User: How does this 83-residue minibinder sit on its target, a MarR family transcriptional regulator from Tissierellia bacterium?

Starting design: MSEYSIEEILAKLKEYVKERGGFIGKDQAKEFLDKMGIKDYDEEVVDQFVWQYAPSPDDLVIDYESAAQLVHLVLPLILAKQF

Target: MKTSYGKVSDQNLRLWIEFSRLNLVITREIFRDFPQFDLSPSQFAVIEALYHKGDLSVGEVTRVILMTSGNLTVVVKNLEKCGLIEIRKGADRRKKILSITPRGREMVEQVFPLHLKRLDHLLNTYTDEEKSSLITLLRQGRKQMEQLPKENNQ

A model of the two together, with the target as the first chain:
Amino acid sequence: MKTSYGKVSDQNLRLWIEFSRLNLVITREIFRDFPQFDLSPSQFAVIEALYHKGDLSVGEVTRVILMTSGNLTVVVKNLEKCGLIEIRKGADRRKKILSITPRGREMVEQVFPLHLKRLDHLLNTYTDEEKSSLITLLRQGRKQMEQLPKENNQ
Amino acid sequence: MSEYSIEEILAKLKEYVKERGGFIGKDQAKEFLDKMGIKDYDEEVVDQFVWQYAPSPDDLVIDYESAAQLVHLVLPLILAKQF
Repeated sequence: MKTSYGKVSDQNLRLWIEFSRLNLVITREIFRDFPQFDLSPSQFAVIEALYHKGDLSVGEVTRVILMTSGNLTVVVKNLEKCGLIEIRKGADRRKKILSITPRGREMVEQVFPLHLKRLDHLLNTYTDEEKSSLITLLRQGRKQMEQLPKENNQ
Repeated sequence: MSEYSIEEILAKLKEYVKERGGFIGKDQAKEFLDKMGIKDYDEEVVDQFVWQYAPSPDDLVIDYESAAQLVHLVLPLILAKQF
């Protein structure tokens, strides 16, 4: 390390950097097949959620998908235009309910196995025990960090 | 690195994106980073990010929220070169 900010801060910086590097490696690979289907990762996240969980409101999709995009409204409109989802008014008339179409189901069924194969290839470089430990640490860390008081964040 | 704080960069980014209709493409994202003095980033990281967060394959643009995430992704990777 060329520069040091103290033992504790150096370790925190190393952790943050390694998360960032790992994220880049994973995301570069797991979406590699999507262009041949004219599909963006954002579009896939929405139709995959609908495929596995059934009809969802826009708000429910926001809570379910792993990709947080400020343009979700645009993604949903593009999916409707492409015929991969349908939008209808829910019982409340103010809520929009998203449903996957037969074409959208077919798309998920073609893409998801390829996506999963790439994810397995990458993550099986860890043992089952290592994956279990990482899941536990990441989940605990996220819950604890989400509960930090604003006055004590620094 | 940049003469601006992260808060200043994000404020300038918000205005930059707003001035361009609320969305920017990969070349505009690189132009912004360059203007902020953020010059050692990997251009492929920017290209991949814009593609990944784009609303569709035919619409390779990102909004402010996504562009802010791009800034947060780029900075630690530059730090890694020095660290």

Advisor: Binder helix 3 lies against target Leu24, Thr27, Arg28, Phe31 and Pro41. The following loop reaches target Asp38 to Ser40 and Gly70 to Asn78, while helix 4 and the terminal Phe83 cover the target helix bearing Leu13, Trp16 and Ile17. All structures and binding effects here are predictions, not experimental findings.

User: The first step gives the binder glutamate in place of Val45, alanine in place of Pro55 and glycine in place of Ala80. What happens?

Advisor: Val45 rests on target Leu24, Pro55 on target Val74 and Val75, and Ala80 on target Ile17. The variant ranks far lower, so the start remains the parent sequence, the design that each step modifies. No reliable binding arrangement emerges, perhaps because several nonpolar contacts are weakened together.

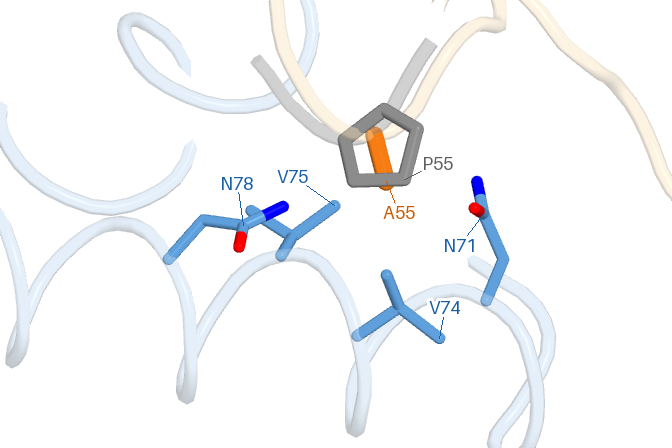
Alanine (orange) in place of binder Pro55 (gray), with target Asn71, Val74, Val75 and Asn78 (blue). Here and below, any dashes link polar atoms that lie close in one sampled model; some don't hold up in repeat predictions, and the text doesn't count them.

User: What about histidine in place of Tyr53, threonine in place of Asp63 and tyrosine in place of His72?

Advisor: Tyr53 makes a backbone hydrogen bond to target Asn71, Asp63 meets target Gly70, and His72 grazes target Trp16. The ranking hardly moves, and the parent sequence stays. His53 loses that bond and Tyr72 remains peripheral, but Thr63 settles against target Asn71, possibly compensating.

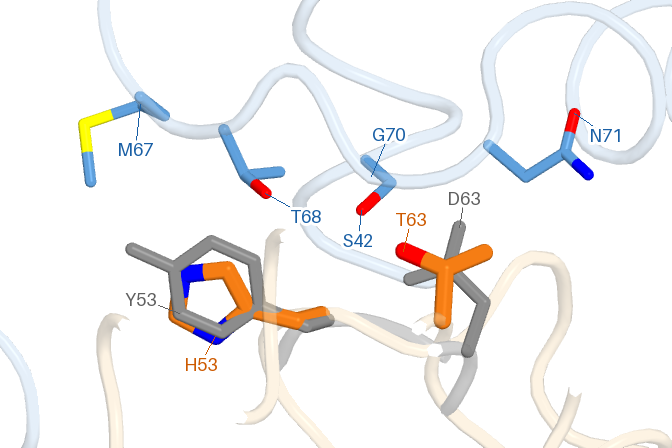
Histidine in place of Tyr53 and threonine in place of Asp63, with target Ser42, Gly70 and Asn71.

User: And methionine in place of Trp51, with histidine in place of Pro76?

Advisor: Trp51 covers target Phe31, Phe34, Pro35 and Pro41; Pro76 touches target Trp16 and Ser20. The pair is predicted to bind worse and is dropped. His76 meets target Trp16 and Ile17 and hydrogen-bonds to Ser20, but Met51 only brushes target Pro41. Losing the broad aromatic surface probably outweighs the gains.

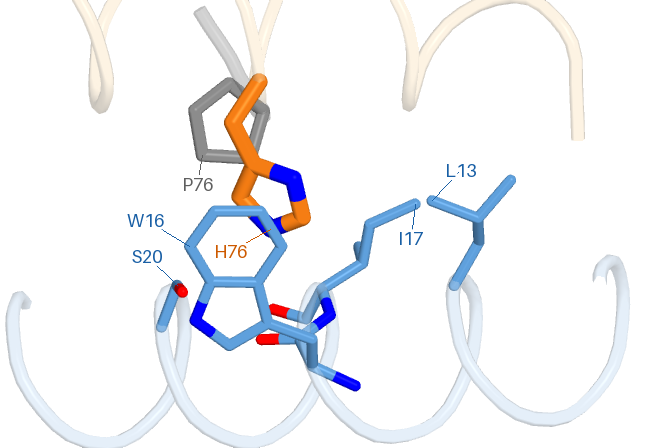
Histidine in place of Pro76, with target Trp16, Ile17 and Ser20.

User: Next come histidine in place of Gln48, valine in place of Pro76 and asparagine in place of Gln82.

Advisor: Gln48 leans on target Arg28, Pro76 on target Trp16 and Ser20, and Gln82 skims the target's N-terminus. This design ranks far higher and becomes the parent sequence. His48 keeps the Arg28 contact and hydrogen-bonds to target Thr27, Val76 fits against target Trp16 and Ile17, and Asn82 stays marginal. The new bond and the nonpolar fit may both help, though neither is isolated.

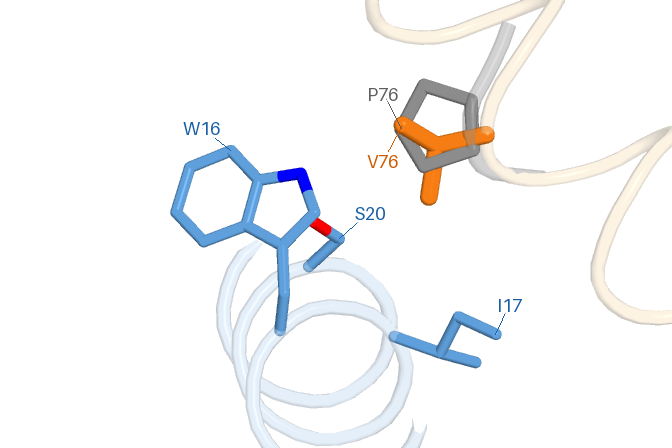
Valine in place of Pro76, with target Trp16, Ile17 and Ser20.

User: How do arginine in place of Val45, valine in place of Leu73 and aspartate in place of Lys81 fare?

Advisor: Val45 now only grazes target Leu24 and Arg28, Leu73 brushes target Ser20, and Lys81 has no lasting contact. The step is computed to be unfavorable and is discarded. Arg45 and Val73 reach target Leu24, but Arg45 brings positive charge near target Arg28, and binder His48 loses its hydrogen bond. Repulsion is a plausible cause.

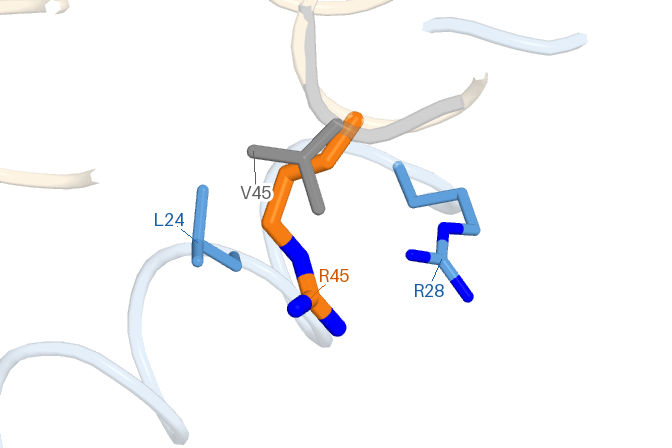
Arginine in place of Val45, with target Leu24 and Arg28.

User: What of isoleucine in place of Val45 and leucine in place of Ala80?

Advisor: Val45 skims target Leu24 and Arg28, and Ala80 sits on target Ile17. The result is far inferior by the score and is not kept. Ile45 remains marginal, while Leu80 extends to target Arg21 and binder Phe83 loses target Ile17. The bulkier leucine may be crowding its neighbor off the helix.

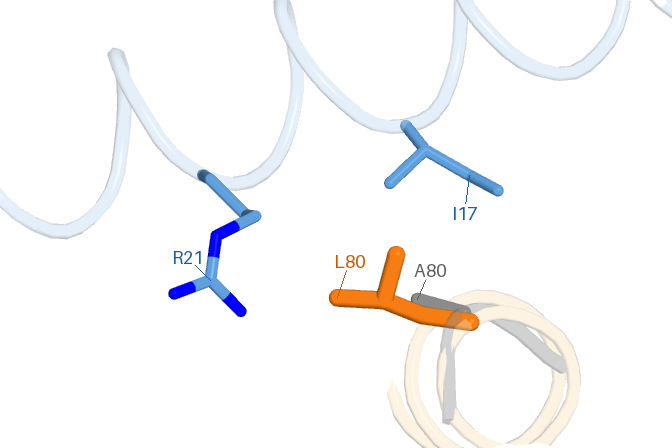
Leucine in place of Ala80, with target Ile17 and Arg21.

User: Suppose the binder has valine in place of Pro55, methionine in place of Lys81 and glycine in place of Asn82.

Advisor: Pro55 covers target Val74 and Val75, with a backbone bond to Ser40; the other two contribute little contact. This ranks lower, leaving the parent sequence unchanged. Val55 and Gly82 form backbone bonds to target Asn78 and Thr3, respectively, but Val55 misses target Val75 and binder Pro57 leaves target Ser40. Proline's rigid ring may hold this loop in shape.

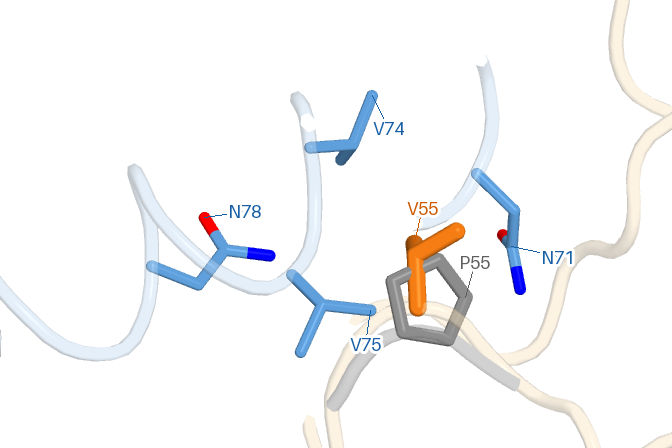
Valine in place of Pro55, with target Val74, Val75 and Asn78.

User: And tyrosine in place of Gln52, with aspartate in place of Asn82?

Advisor: Gln52 lies against target Thr27, Phe31 and Pro41, and Asn82 brushes the target's N-terminus. The variant is about level by the score and is not adopted. Both new residues keep the same partners, and binder Leu79 gains target Tyr5. An aromatic ring at 52 seems to add little.

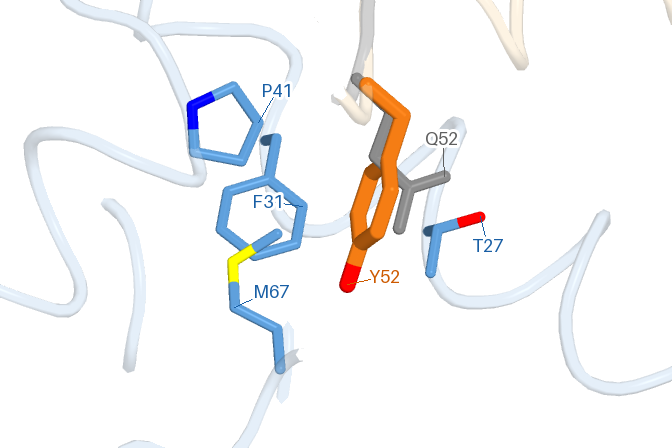
Tyrosine in place of Gln52, with target Thr27, Phe31 and Pro41.

User: What follows from glutamate in place of Lys81 and histidine in place of Phe83?

Advisor: Lys81 has no regular partner, whereas Phe83 nestles among target Tyr5, Asp10, Leu13, Arg14 and Ile17. Predicted binding is worse, so the parent sequence stands. Glu81 stays clear of the target, and His83 merely grazes target Lys2 and Arg14. The smaller, more polar ring probably cannot fill phenylalanine's site.

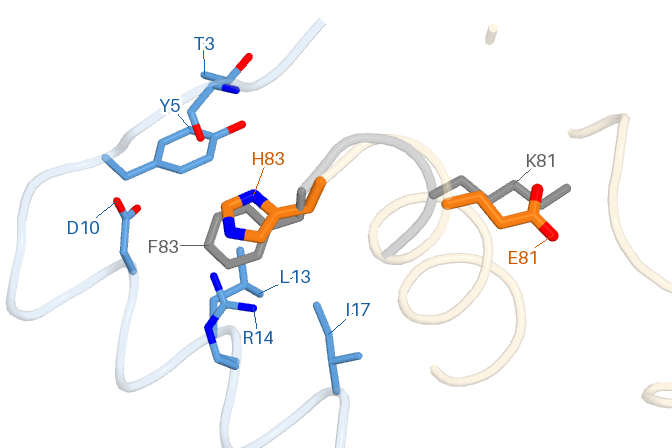
Histidine in place of Phe83 and glutamate in place of Lys81, with target Tyr5, Leu13, Arg14 and Ile17.

User: How about leucine in place of both Ser66 and Val76?

Advisor: Ser66 makes no consistent contact, and Val76 touches target Trp16 and Ile17. The design is superior by the score and becomes the parent sequence. Leu66 reaches target Thr68 and Asn71, Leu76 keeps valine's partners, and backbone bonds to target Ser42 and Asn71 appear. Either leucine could help by burying more surface.

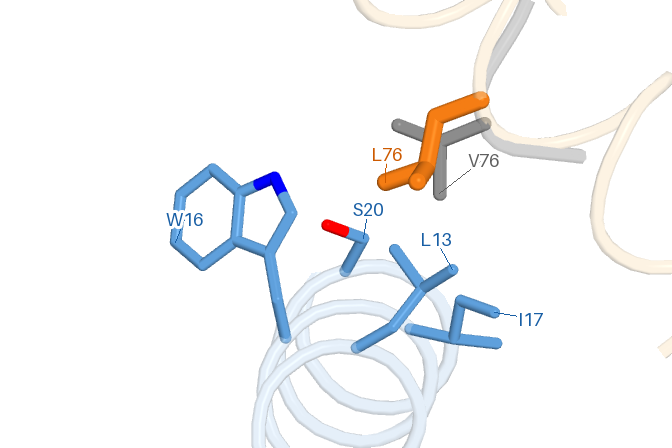
Leucine in place of Val76, with target Leu13, Trp16 and Ile17.

User: The next step has alanine in place of Ser56, lysine in place of Glu65 and valine in place of Ala80.

Advisor: The old residues meet target Asn78, Thr68 and Ile17, respectively. The combination is computed to be strongly unfavorable and is set aside. Ala56 keeps its partner, but Lys65 and binder Leu66 lose target Thr68, and Val80 extends to target Arg21. Both the lost contacts and extra bulk at 80 may matter.

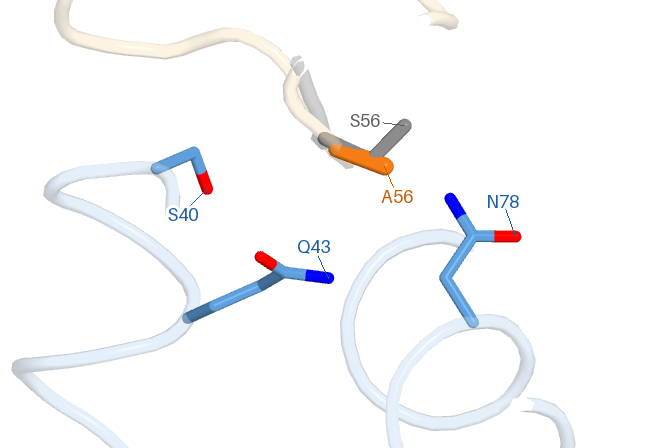
Alanine in place of Ser56, with target Ser40, Gln43 and Asn78.

User: What about aspartate in place of Glu44 and asparagine in place of Asp63?

Advisor: Glu44 forms a salt bridge with target Arg28, and Asp63 hydrogen-bonds to target Thr68 and Asn71. The rank is essentially unchanged, and the parent sequence stays. Both replacements make only faint contact, suggesting that these polar bonds bring little net benefit, perhaps because water competes for them.

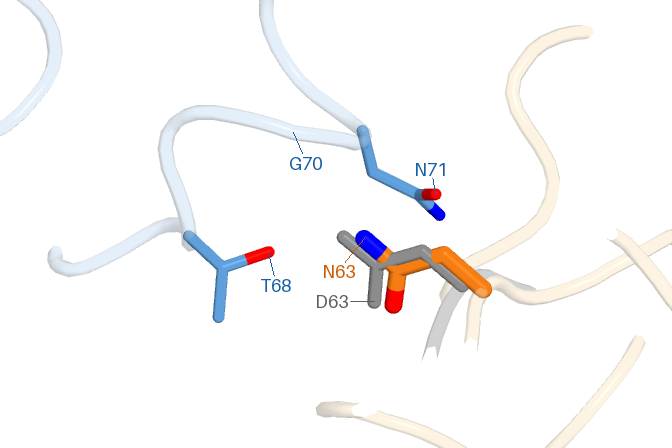
Asparagine in place of Asp63, with target Thr68, Gly70 and Asn71.

User: And valine in place of Phe23, phenylalanine in place of Leu76 and tyrosine in place of Phe83?

Advisor: Phe23 covers target Gly70, Asn71 and Val74; Leu76 and Phe83 flank target Ile17. This variant ranks far lower and is dropped. Val23 loses contact, Phe76 keeps leucine's partners, and Tyr83 hydrogen-bonds to target Asp10. Binder Gln52 also leaves target Thr27 and Phe31. The missing ring at 23 may be costly, or the larger residues may shift the binder.

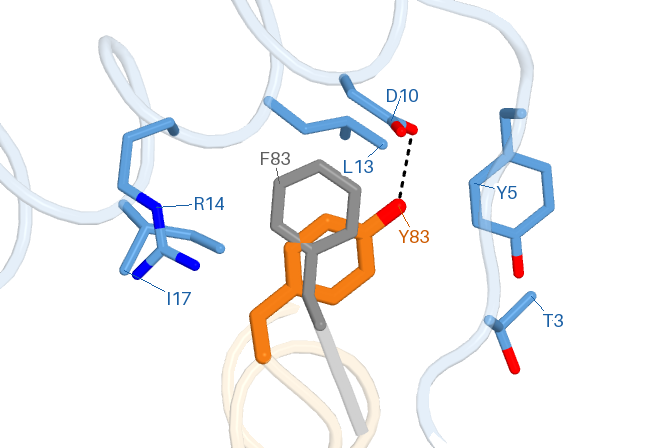
Tyrosine in place of Phe83, with target Tyr5, Asp10, Leu13 and Ile17.

User: What do arginine in place of Glu44 and alanine in place of Pro55 do?

Advisor: Glu44 pairs with target Arg28, and Pro55 rests on target Val74 and Val75. The design is predicted to bind worse and is not retained. Arg44 loses the salt bridge, while Ala55 still touches both valines. Since losing that bridge is tolerated with aspartate, charge reversal or a looser loop seems the likelier cause.

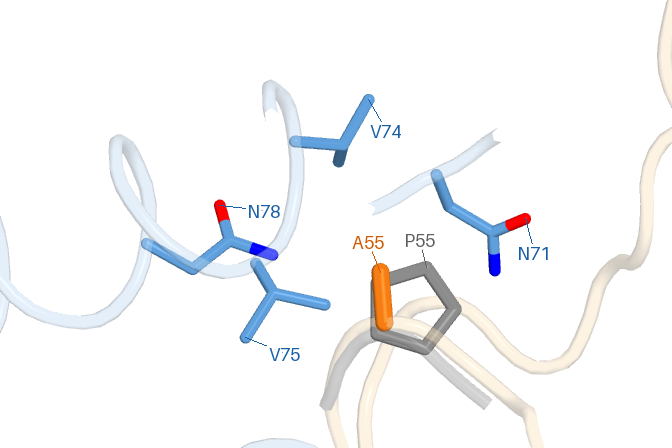
Alanine in place of Pro55, with target Val74 and Val75.

User: Consider isoleucine in place of Val45, with lysine in place of both Pro55 and Leu79.

Advisor: Val45 grazes target Leu24 and Arg28, Pro55 covers target Val74 and Val75, and Leu79 meets target Tyr5 and Leu13. By the score this is far inferior, so the parent sequence holds. Ile45 stays peripheral, Lys55 loses target Val75, Lys79 scarcely reaches its partners, and backbone bonds to target Ser40 and Ser42 disappear. Charged, flexible side chains probably suit these nonpolar patches poorly.

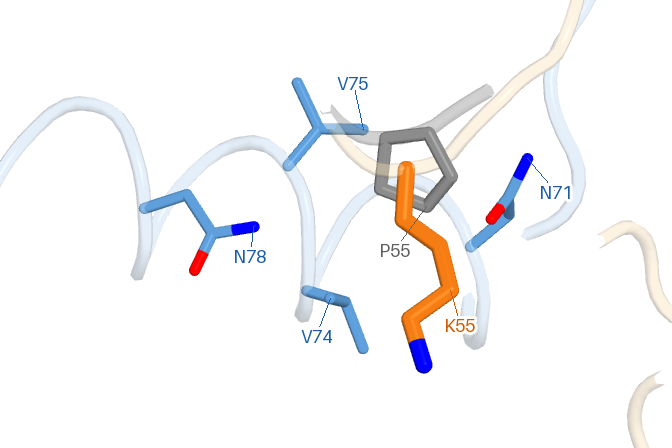
Lysine in place of Pro55, with target Val74, Val75 and Asn78.

User: And aspartate in place of both Glu44 and Glu65?

Advisor: Glu44 bridges to target Arg28, and Glu65 lies on target Thr68. The step is computed to be roughly neutral and is not carried forward. Asp65 keeps its contact, while the shorter Asp44 loses the bridge, which again appears dispensable.

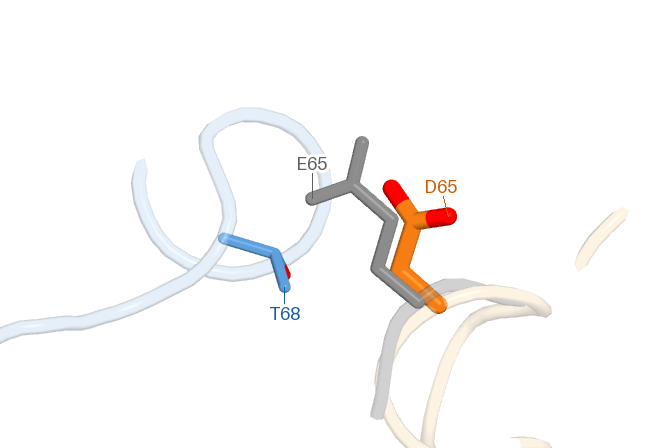
Aspartate in place of Glu65, with target Thr68.

User: What happens with methionine in place of Pro57, tryptophan in place of Leu76 and leucine in place of Asn82?

Advisor: Pro57 sits against target Asp38, Leu39 and Ser40, Leu76 against target Trp16 and Ile17, and Asn82 brushes target Lys2 and Thr3. The variant is predicted to bind far worse and is discarded. Met57 adds target Pro35, Trp76 trades target Ile17 for Leu13, and Leu82 stays marginal. Binder Phe83 also loses target Asp10. Tryptophan may be too large, and removing proline may loosen the loop.

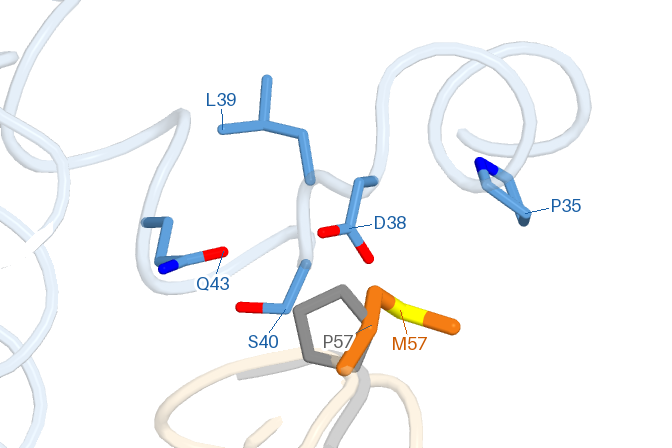
Methionine in place of Pro57, with target Pro35, Asp38, Leu39 and Ser40.

User: Which design is best overall, and what does this target want from a binder?

Advisor: The best carries histidine in place of Gln48, leucine in place of Ser66 and of Pro76, and asparagine in place of Gln82. It ranks far higher than the start, and its interface is predicted with confidence.

Final design: MSEYSIEEILAKLKEYVKERGGFIGKDQAKEFLDKMGIKDYDEEVVDHFVWQYAPSPDDLVIDYELAAQLVHLVLLLILAKNF

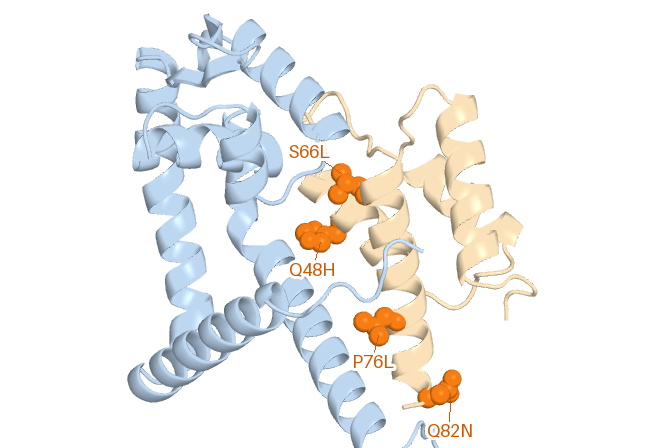
The final complex, with the target pale blue, the binder pale orange and side chains that differ from the start as orange spheres.

Because every step combines replacements, preferences at single positions are inferences. Along target Leu13, Trp16 and Ile17, the predictions favor nonpolar side chains of matched size: a medium aliphatic residue at binder position 76, leucine at 79, a small alanine at 80 and phenylalanine at 83. Elsewhere they favor binder Trp51 over target Pro35 and Pro41, binder Phe23 near target Val74, and prolines at 55 and 57, in a region that hydrogen-bonds through its backbone. Binder His48 offers a hydrogen bond to target Thr27, and binder Leu66 adds cover at target Thr68 and Asn71.

The predictions tolerate some variation at binder positions 52, 53, 63 and 82, and either acidic residue at 44 and 65. They disfavor positive charge near target Arg28, lysine on the nonpolar patches, aromatic rings at 76, added bulk or glycine at 80, and smaller side chains at 23, 51 and 83.